Mutating a minibinder against a RICIN domain-containing protein

The target was a RICIN domain-containing protein from Streptosporangiaceae, possibly just one domain of it.

Target sequence: MTHAFRRRAAAAALALVAAFSTQVLAEATTAGASSVGAARLAEAPGERRNIILWNIRSRRCVNGPGTDGGNVLLLRCNSGWGHDRWDLVKVKDGAGNDVPHQYVVVNTATKACLEIGGWSTADGATAMTYGCHQGTNQKWHLVARNDGYYEFWNVATKKCLDARFVEEWTDIYQWRCHQGGEQLWWIGV

Starting minibinder: MENIDFEKMSAEEIIATISALLDSGHPDIEAYQDAGLDVLKEKGVTFDEYYNIVILPRKLARR

The predicted pose of the binder on its target:
């Protein structure tokens, strides 16, 4: 019993060509992604009190020591000491109006402010806490993403809060903003 | 060292033990530190005390 039908096997080569055509479309999508900076942003949060700042990549929280100029650190969340708790306080302009998307980030336990020390613009400059003082190095532009995470852009340096390393007690840095998991933060309780 | 029971130690003994593990570069230091920190907190050691005694000096020494 033979039921061999005439078959054409040309479709496999065309599928491979289609895959390459998809890669060309992906490159055009990448070029379109370069223009995504005009994409609509989610709304900024209101003022928040006693929140944690959780990094998506490391799954750890920002902790701030009480010593002025002490580096902020990655540590497990909710350790019970309360140094992982922060208040987001809106920045006001000279007329007393909220500056859109801008916050001072105040450690709830110590009342010190998250900053980039010395207005350093370097990638790899450490983030620290210091007495709150209205300097632009203590002001953060929060970019609310549609996926529910935030980017923290320093107003003075235009760089992002970055959990470069994942170990507990490691320093937290600023880095050029690139939207990688090191720079994505969940605001929660 | 592997059979450390932090619950039976004073705060000073826990700090000395964690410090020795840090200085030796022990591969499991994170687990030992976490366990010791929980006991230190129960014994009334503050975040700033631990940071200033254990963490900050080692960060400065790297300089």
């Amino acid at each position: 019993m033979t039921h061999a039908f005439r078959r054409r096997a040309a479709a496999a080569a065309l599928a491979l060509v289609a895959a390459f055509s998809t890669q060309v479309l992906a490159e055009a999508t990448t070029a379109g992604a370069s223009s995504v900076g005009a994409a609509r942003l989610a709304e900024a949060p209101g003022e928040r009190r006693n929140i944690i700042l959780w990094n998506i990549r490391s799954r750890r929280c920002v902790n701030g020591p009480g010593t002025d100029g002490g580096n902020v650190l990655l540590l497990r969340c909710n350790s019970g000491w309360g140094h992982d708790r922060w208040d987001l306080v809106k920045v006001k302009d000279g007329a007393g109006n909220d500056v859109p998307h801008q916050y001072v980030v105040v450690n709830t336990a110590t009342k010190a402010c998250l900053e980039i020390g010395g207005w350093s613009t370097a990638d790899g400059a450490t983030a620290m806490t210091y007495g709150c003082h209205q300097g632009t190095n203590q002001k953060w532009h929060l970019v609310a993403r549609n996926d529910g995470y935030y980017e923290f852009w320093n107003v003075a340096t235009k760089k992002c809060l970055d959990a470069r390393f994942v170990e507990e007690w490691t320093d937290i840095y600023q880095w050029r903003c690139h939207q990688g998991g090191e720079q994505l933060w969940w605001i929660g309780v | 060292m592997e059979n450390i029971d932090f619950e039976k130690m004073s705060a000073e003994e826990i700090i000395a033990t964690i410090s020795a593990l840090l200085d030796s570069g022990h591969p499991d230091i994170e687990a030992y530190q976490d366990a010791g920190l929980d006991v230190l907190k129960e014994k009334g050691v503050t975040f700033d005390e631990y940071y200033n005694i254990v963490i900050l000096p080692r960060k400065l020494a790297r300089r």

All structures here were predicted, and every statement about binding was computed from their interfaces rather than measured.

The first mutant was Lys41Arg + Asp48Met. Binder Lys41, on helix 2, lay against target Gly80 and Trp81, while Asp48, on helix 3, hydrogen-bonded to the backbone of target Gly66. Predicted binding was about the same, so the starting design remained the current lead. Arg41 kept the lysine's neighbours, as might be expected of another long, positive side chain, and Met48 traded the hydrogen bond for contact with target Pro65.

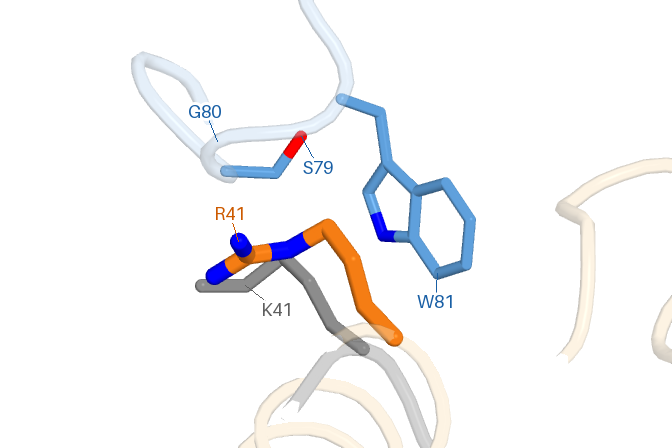
Lys41Arg, with the old side chain in gray, the new one in orange, and target Ser79, Gly80 and Trp81 in blue. Throughout, dashed lines are the polar contacts of just the one model drawn; the discussion ignores those that don't recur across predictions.

Phe47Val + Tyr51Ile + Lys59Val changed helix 3. Binder Phe47 sat among target Asn63, Pro65, Trp81, His83 and Trp169, and Tyr51 touched target Pro65 and Leu73. Binder Lys59 made a salt bridge to target Asp171 and a hydrogen bond to the target's Trp169 backbone. The combination was predicted to weaken binding greatly and was dropped. It could not be placed reliably on the target, plausibly because two aromatic rings and a charge pair had gone at once.

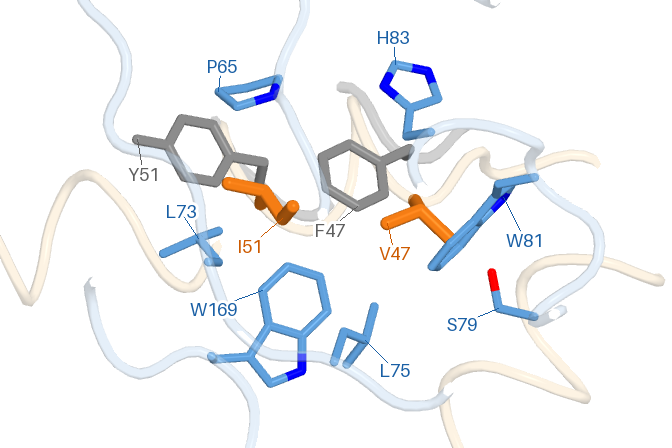
Phe47Val and Tyr51Ile laid onto the earlier pose, near target Pro65, Leu73, Trp81, His83 and Trp169.

Lys41Tyr replaced the lysine beside target Gly80 and Trp81. This was predicted to strengthen binding, and the mutant became the current lead. Tyr41 kept both contacts and added a hydrogen bond to the backbone of target Gly80. An uncharged ring probably suited the glycine and tryptophan surface better than a flexible, charged chain.

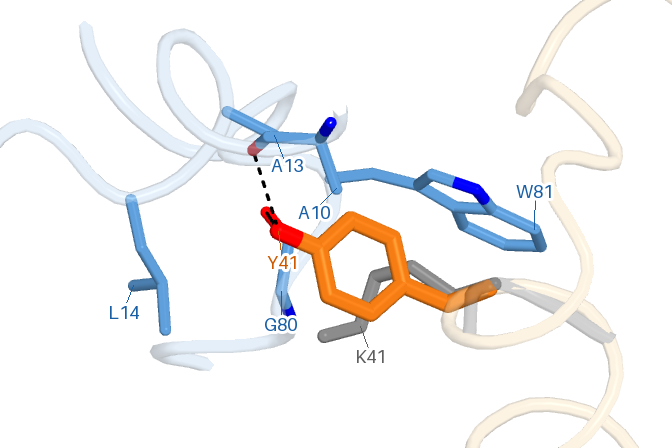
Lys41Tyr beside target Gly80 and Trp81, with the old binder laid onto the new pose.

Next came Asp34Tyr + Leu37Glu + Ile55Tyr. On helix 2, Asp34 touched target Arg76 and sat near the like charge of target Glu168, while Leu37 rested on target Trp81 and Trp169. On helix 3, Ile55 also met target Trp169. Together the mutations were predicted to strengthen binding greatly, and all three joined Tyr41 in the current lead.

The binder shifted, and Tyr34 made packing contacts and hydrogen bonds with target Arg76 and Glu168. Binder Glu37 still touched both tryptophans but added a salt bridge to target Arg76 and a hydrogen bond to target Trp169, against which binder Tyr55 also lay. Binder Asp48 gained hydrogen bonds to target Thr67, while Tyr41 lost its bond to target Gly80. The new polar pairings may explain the gain, though no mutation could be credited alone.

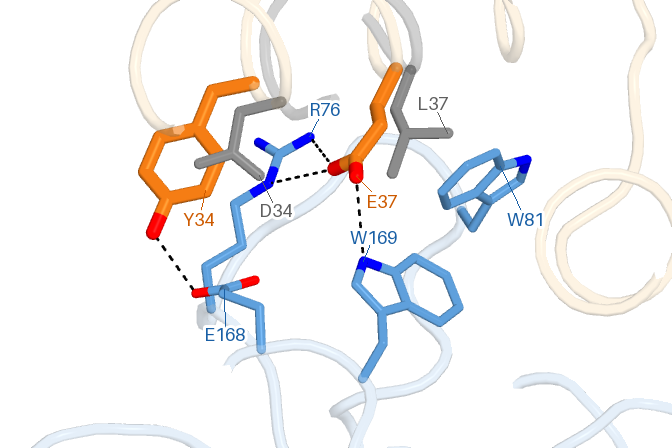
Asp34Tyr and Leu37Glu with target Arg76, Trp81, Glu168 and Trp169.

In Asp38Asn + Phe47Tyr, the old aspartate on helix 2 had formed a salt bridge with target Arg76, and the phenylalanine had filled the pocket lined by target Asn63, Pro65, Leu73, Leu75, Trp81, His83 and Trp169. The pair was predicted to strengthen binding and was carried forward into the current lead. Asn38 only grazed target Arg76 and Gly80, Tyr47 gained target Gly64 and lost Leu75, and binder Tyr34 lost its hydrogen bonds. The tyrosine may have fitted the pocket better, but the contacts did not clearly explain the improvement.

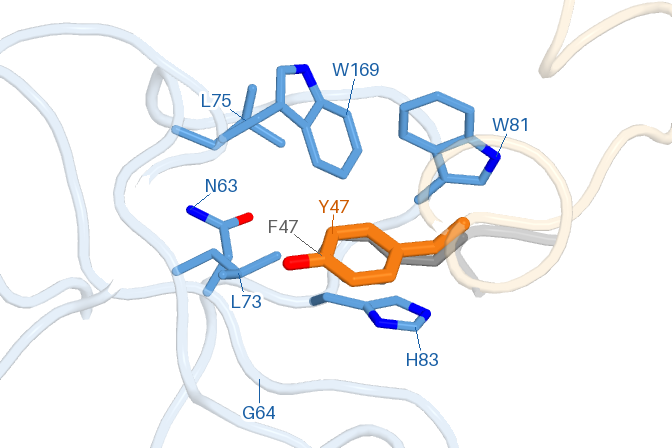
Phe47Tyr among target Asn63, Gly64, Leu73, Leu75, Trp81, His83 and Trp169.

Glu37Tyr + Tyr47Trp altered both the glutamate that linked target Arg76, Trp81 and Trp169 and the tyrosine in the pocket. Binding was predicted to weaken sharply, and neither mutation was kept. Trp47 touched the same residues as its predecessor, and Tyr37 hydrogen-bonded to target Glu168 and Trp169 but could not form the salt bridge. Either the lost charge or the added bulk could have been responsible.

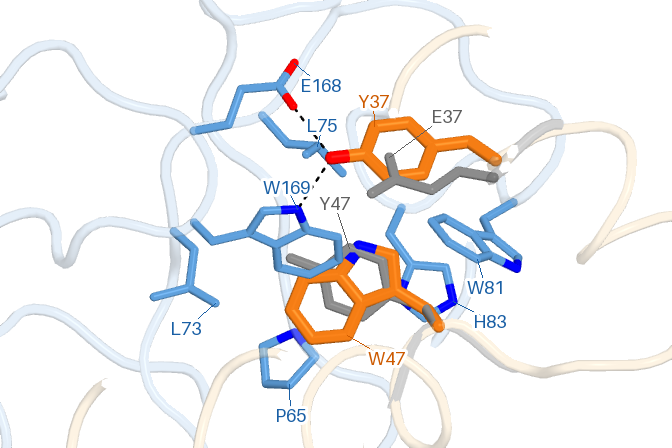
Tyr47Trp and Glu37Tyr near target Pro65, Trp81, His83, Glu168 and Trp169, with the old binder laid onto the new pose.

Tyr47Trp was then made alone, at the ring that reached from target Asn63 to Trp169. It too was predicted to weaken binding greatly. The tryptophan kept most of the pocket contacts and lost only target Asn63. That small difference hardly accounted for the result, but a fused double ring may be the wrong shape for this pocket.

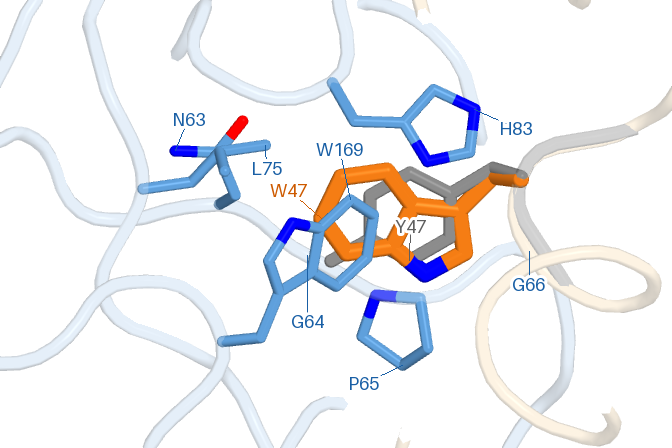
Tyr47Trp near target Asn63, Gly64, Pro65, His83 and Trp169, with the old binder laid onto the new pose.

Glu37Leu + Tyr47Phe restored two starting residues, replacing the partner of target Arg76 and the ring that reached target Gly64. The prediction was much weaker binding, so the current lead stood. Leu37 touched only target Trp81, with no salt bridge or hydrogen bond, and Phe47 no longer met target Gly64. The losses at position 37 looked more serious, although this mutant did not separate the two.

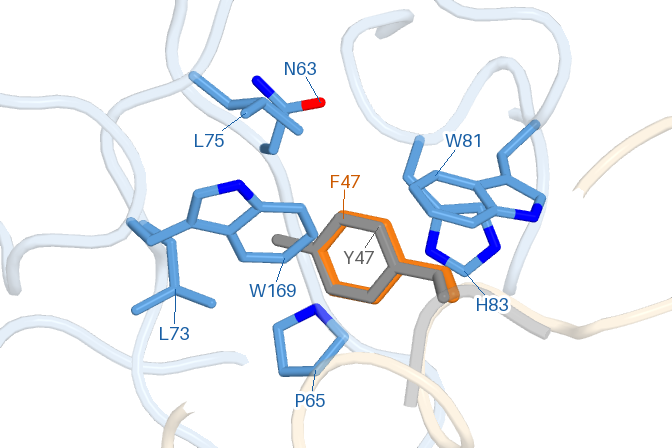
Tyr47Phe among target Asn63, Pro65, Leu73, Leu75, Trp81, His83 and Trp169.

Tyr41Phe removed the hydroxyl from a ring that lay on target Gly80 and Trp81 and, in the current lead, again hydrogen-bonded to the Gly80 backbone. Predicted binding hardly moved, and the tyrosine stayed. Phe41 kept both packing contacts without the hydrogen bond, suggesting that covering this surface mattered more than bonding to it.

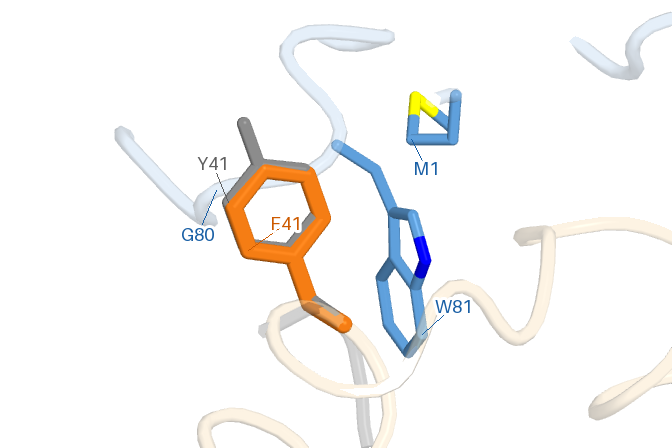
Tyr41Phe beside target Gly80 and Trp81.

Glu37Gln removed the charge from the residue that paired with target Arg76, touched target Trp81 and hydrogen-bonded to target Trp169. This was predicted to weaken binding severely. Gln37 still touched target Trp81 and made a hydrogen bond to Arg76, but it lost Trp169, and renewed contact between binder Tyr34 and target Glu168 did not compensate. Since glutamine is nearly the same size as glutamate, the negative charge was probably what mattered.

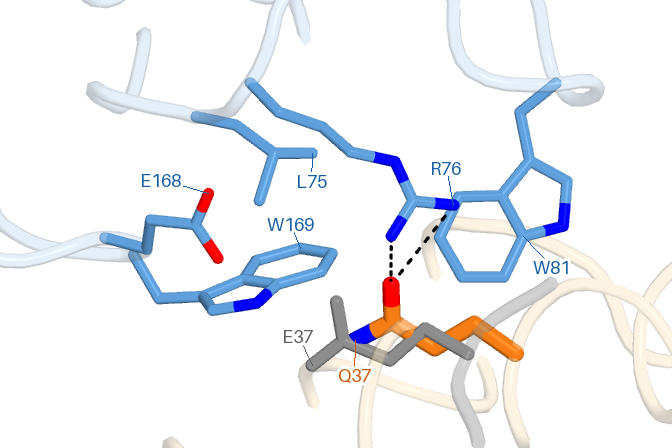
Glu37Gln with target Leu75, Arg76, Trp81, Glu168 and Trp169.

Tyr41Lys + Tyr47Leu exchanged the ring on target Gly80 and Trp81 along with the ring in the pocket. A large weakening of binding was predicted, and the mutant was set aside. Leu47 reached only target Trp81, His83 and Trp169. Binder Lys41 hydrogen-bonded to the backbone of target Ser79 but brought a positive charge near target Arg76. An underfilled pocket and charge repulsion may both have contributed.

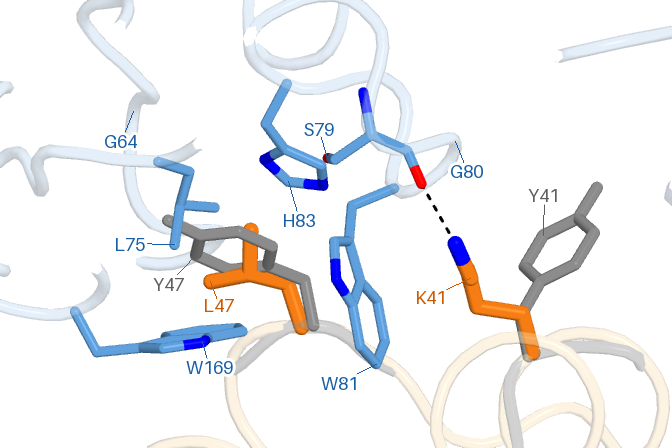
Tyr47Leu and Tyr41Lys near target Ser79, Gly80, Trp81, His83 and Trp169, with the old binder laid onto the new pose.

Tyr55Asp changed a helix 3 residue whose only partner was target Trp169. It was predicted to weaken binding drastically, and no trustworthy bound arrangement emerged. A short, charged side chain would cover a tryptophan poorly, and it may also have been repelled by target Glu168 and Asp171.

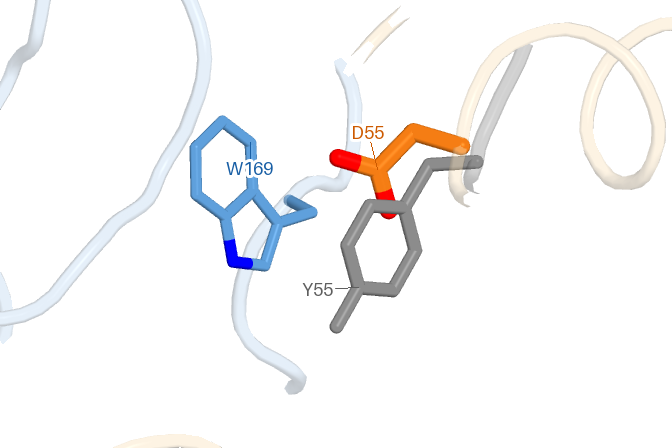
Tyr55Asp laid onto the earlier pose, beside target Trp169.

With Asn38Glu, an acid replaced the asparagine that had just brushed target Arg76 and Gly80. Binding was predicted to stay much the same, so Asn38 was retained. Glu38 formed a salt bridge with target Arg76, touched target Ser79 and hydrogen-bonded to the target's Gly80 backbone. These extra contacts brought no evident benefit, perhaps because they only repaid the cost of taking a charged group away from water.

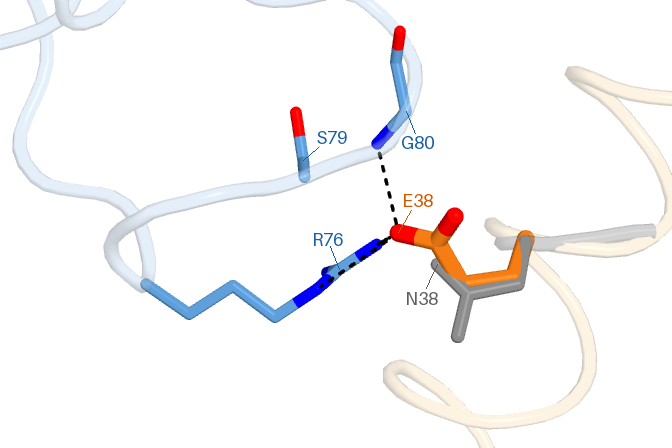
Asn38Glu with target Arg76, Ser79 and Gly80.

Tyr34Phe + Tyr41Leu swapped two helix 2 tyrosines, the first lying against target Arg76 and the second against target Gly80 and Trp81. This left predicted binding essentially unchanged, and the current lead was kept. Both new residues preserved the packing, although the hydrogen bond to target Gly80 was lost. Apparently neither hydroxyl was essential, and a nonaromatic hydrophobic residue could serve at position 41.

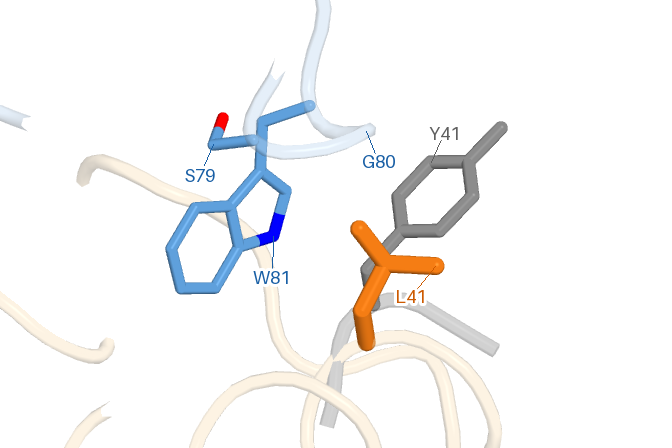
Tyr41Leu beside target Ser79, Gly80 and Trp81.

Three helix 3 residues changed in Tyr47Glu + Tyr51Phe + Tyr55Ser. Tyr47 had occupied the pocket, Tyr51 had touched target Leu73 and Trp169, and Tyr55 had leaned on target Trp169. The set was predicted to weaken binding greatly, and the binder's position became too uncertain to read contacts from. A charge in the largely nonpolar pocket and the missing ring at position 55 seemed likelier causes than the conservative change at 51.

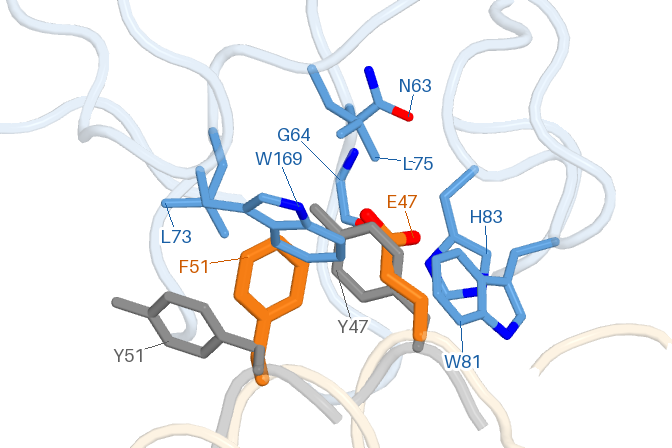
Tyr47Glu and Tyr51Phe laid onto the earlier pose, near target Asn63, Leu73, Trp81, His83 and Trp169.

Lys59Tyr replaced the helix 3 lysine that formed a salt bridge with target Asp171. Much weaker binding was predicted, so the lysine stayed. The binder moved, and Tyr59 lay against target Trp169 and hydrogen-bonded to its backbone. Those contacts apparently could not replace a charge pair that may have held this end of the helix in position.

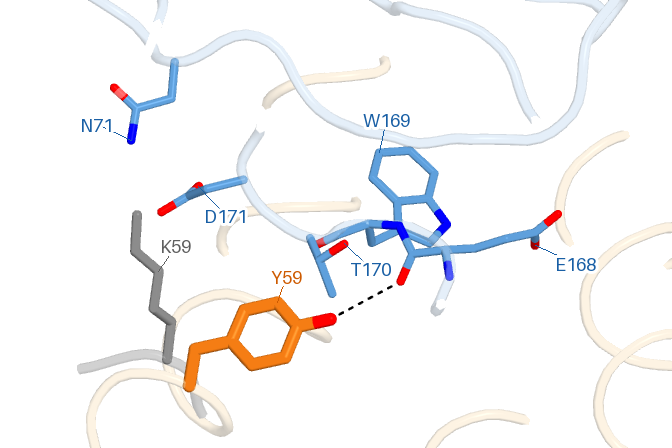
Lys59Tyr with target Asn71, Glu168, Trp169, Thr170 and Asp171.

Tyr41Lys, on its own, put the starting residue back in place of the ring on target Gly80 and Trp81. The reversal was predicted to weaken binding substantially. Lys41 still touched both residues but made no hydrogen bond, and binder Tyr47 lost contact with target Asn63 and Leu73. Because phenylalanine and leucine had been tolerated without that bond, lysine's charge and poorer nonpolar packing were the more likely problem.

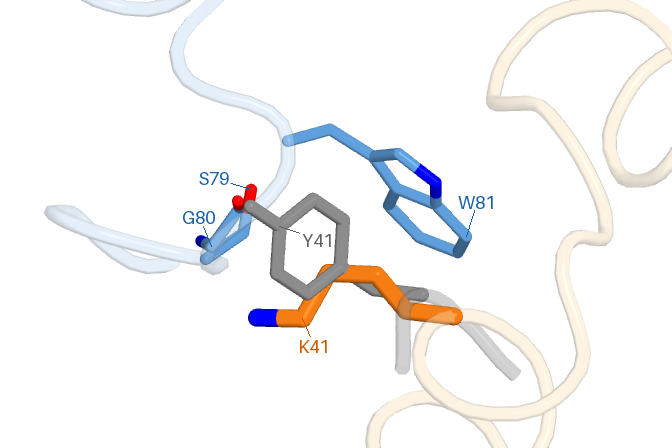
Tyr41Lys beside target Ser79, Gly80 and Trp81.

Asn38Arg + Val45Ile + Tyr50Ala spanned helices 2 and 3 and the loop between them. Asn38 had made only glancing contacts, the Val45 backbone had hydrogen-bonded to target Trp81, and Tyr50 had touched target Trp81 and Trp169. The mutant was predicted to weaken binding greatly and was not kept. Arg38 scarcely reached the target and Ile45 kept the backbone bond, but Ala50 lost target Trp169, and binder Asp48 lost its bond to the backbone of target Thr67. Removing the ring at position 50 was a plausible cause, though it was not tested alone.

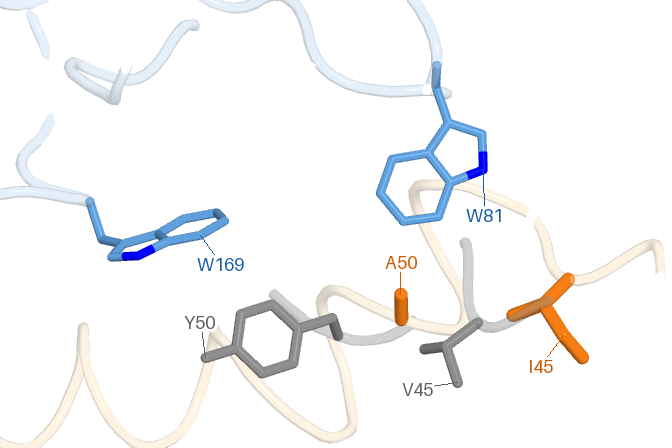
Tyr50Ala and Val45Ile with target Trp81 and Trp169.

The best design overall carried Asp34Tyr + Leu37Glu + Asp38Asn + Lys41Tyr + Phe47Tyr + Ile55Tyr. It was predicted to bind far more strongly than the starting minibinder, with a confidently modelled interface.

Final sequence: MENIDFEKMSAEEIIATISALLDSGHPDIEAYQYAGENVLYEKGVTYDEYYNIVYLPRKLARR

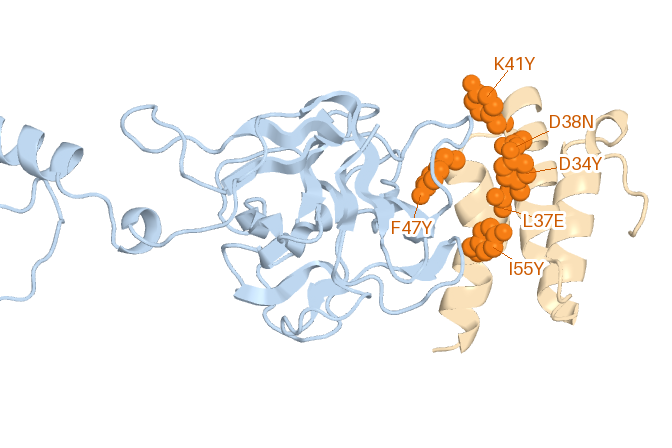
The whole final complex, with the target in pale blue, the binder in pale orange and the side chains that differ from the start as orange spheres.

Taken together, the predictions favored a binder that covered target Trp81 and Trp169 with large nonpolar side chains and paired with the charges beside them. Binder position 47 did best with a single aromatic ring, tyrosine in the best design, and tyrosines at 50, 51 and 55 gathered around target Trp169. Position 41 called for an uncharged, hydrophobic residue, with tyrosine, phenylalanine and leucine all serving. The best-supported charge pairs were binder Glu37 with target Arg76 and binder Lys59 with target Asp171. Binder Glu30 also paired with target Arg60 but was never mutated.

There was some freedom at binder position 34, which took tyrosine or phenylalanine, and at 38, which took asparagine or glutamate. The predictions argued against neutralizing binder Glu37 or Lys59, and against lysine at 41, tryptophan at 47 or aspartate at 55. Giving up the rings at 47 or 50 also looked unfavorable, although that evidence came only from combined mutations.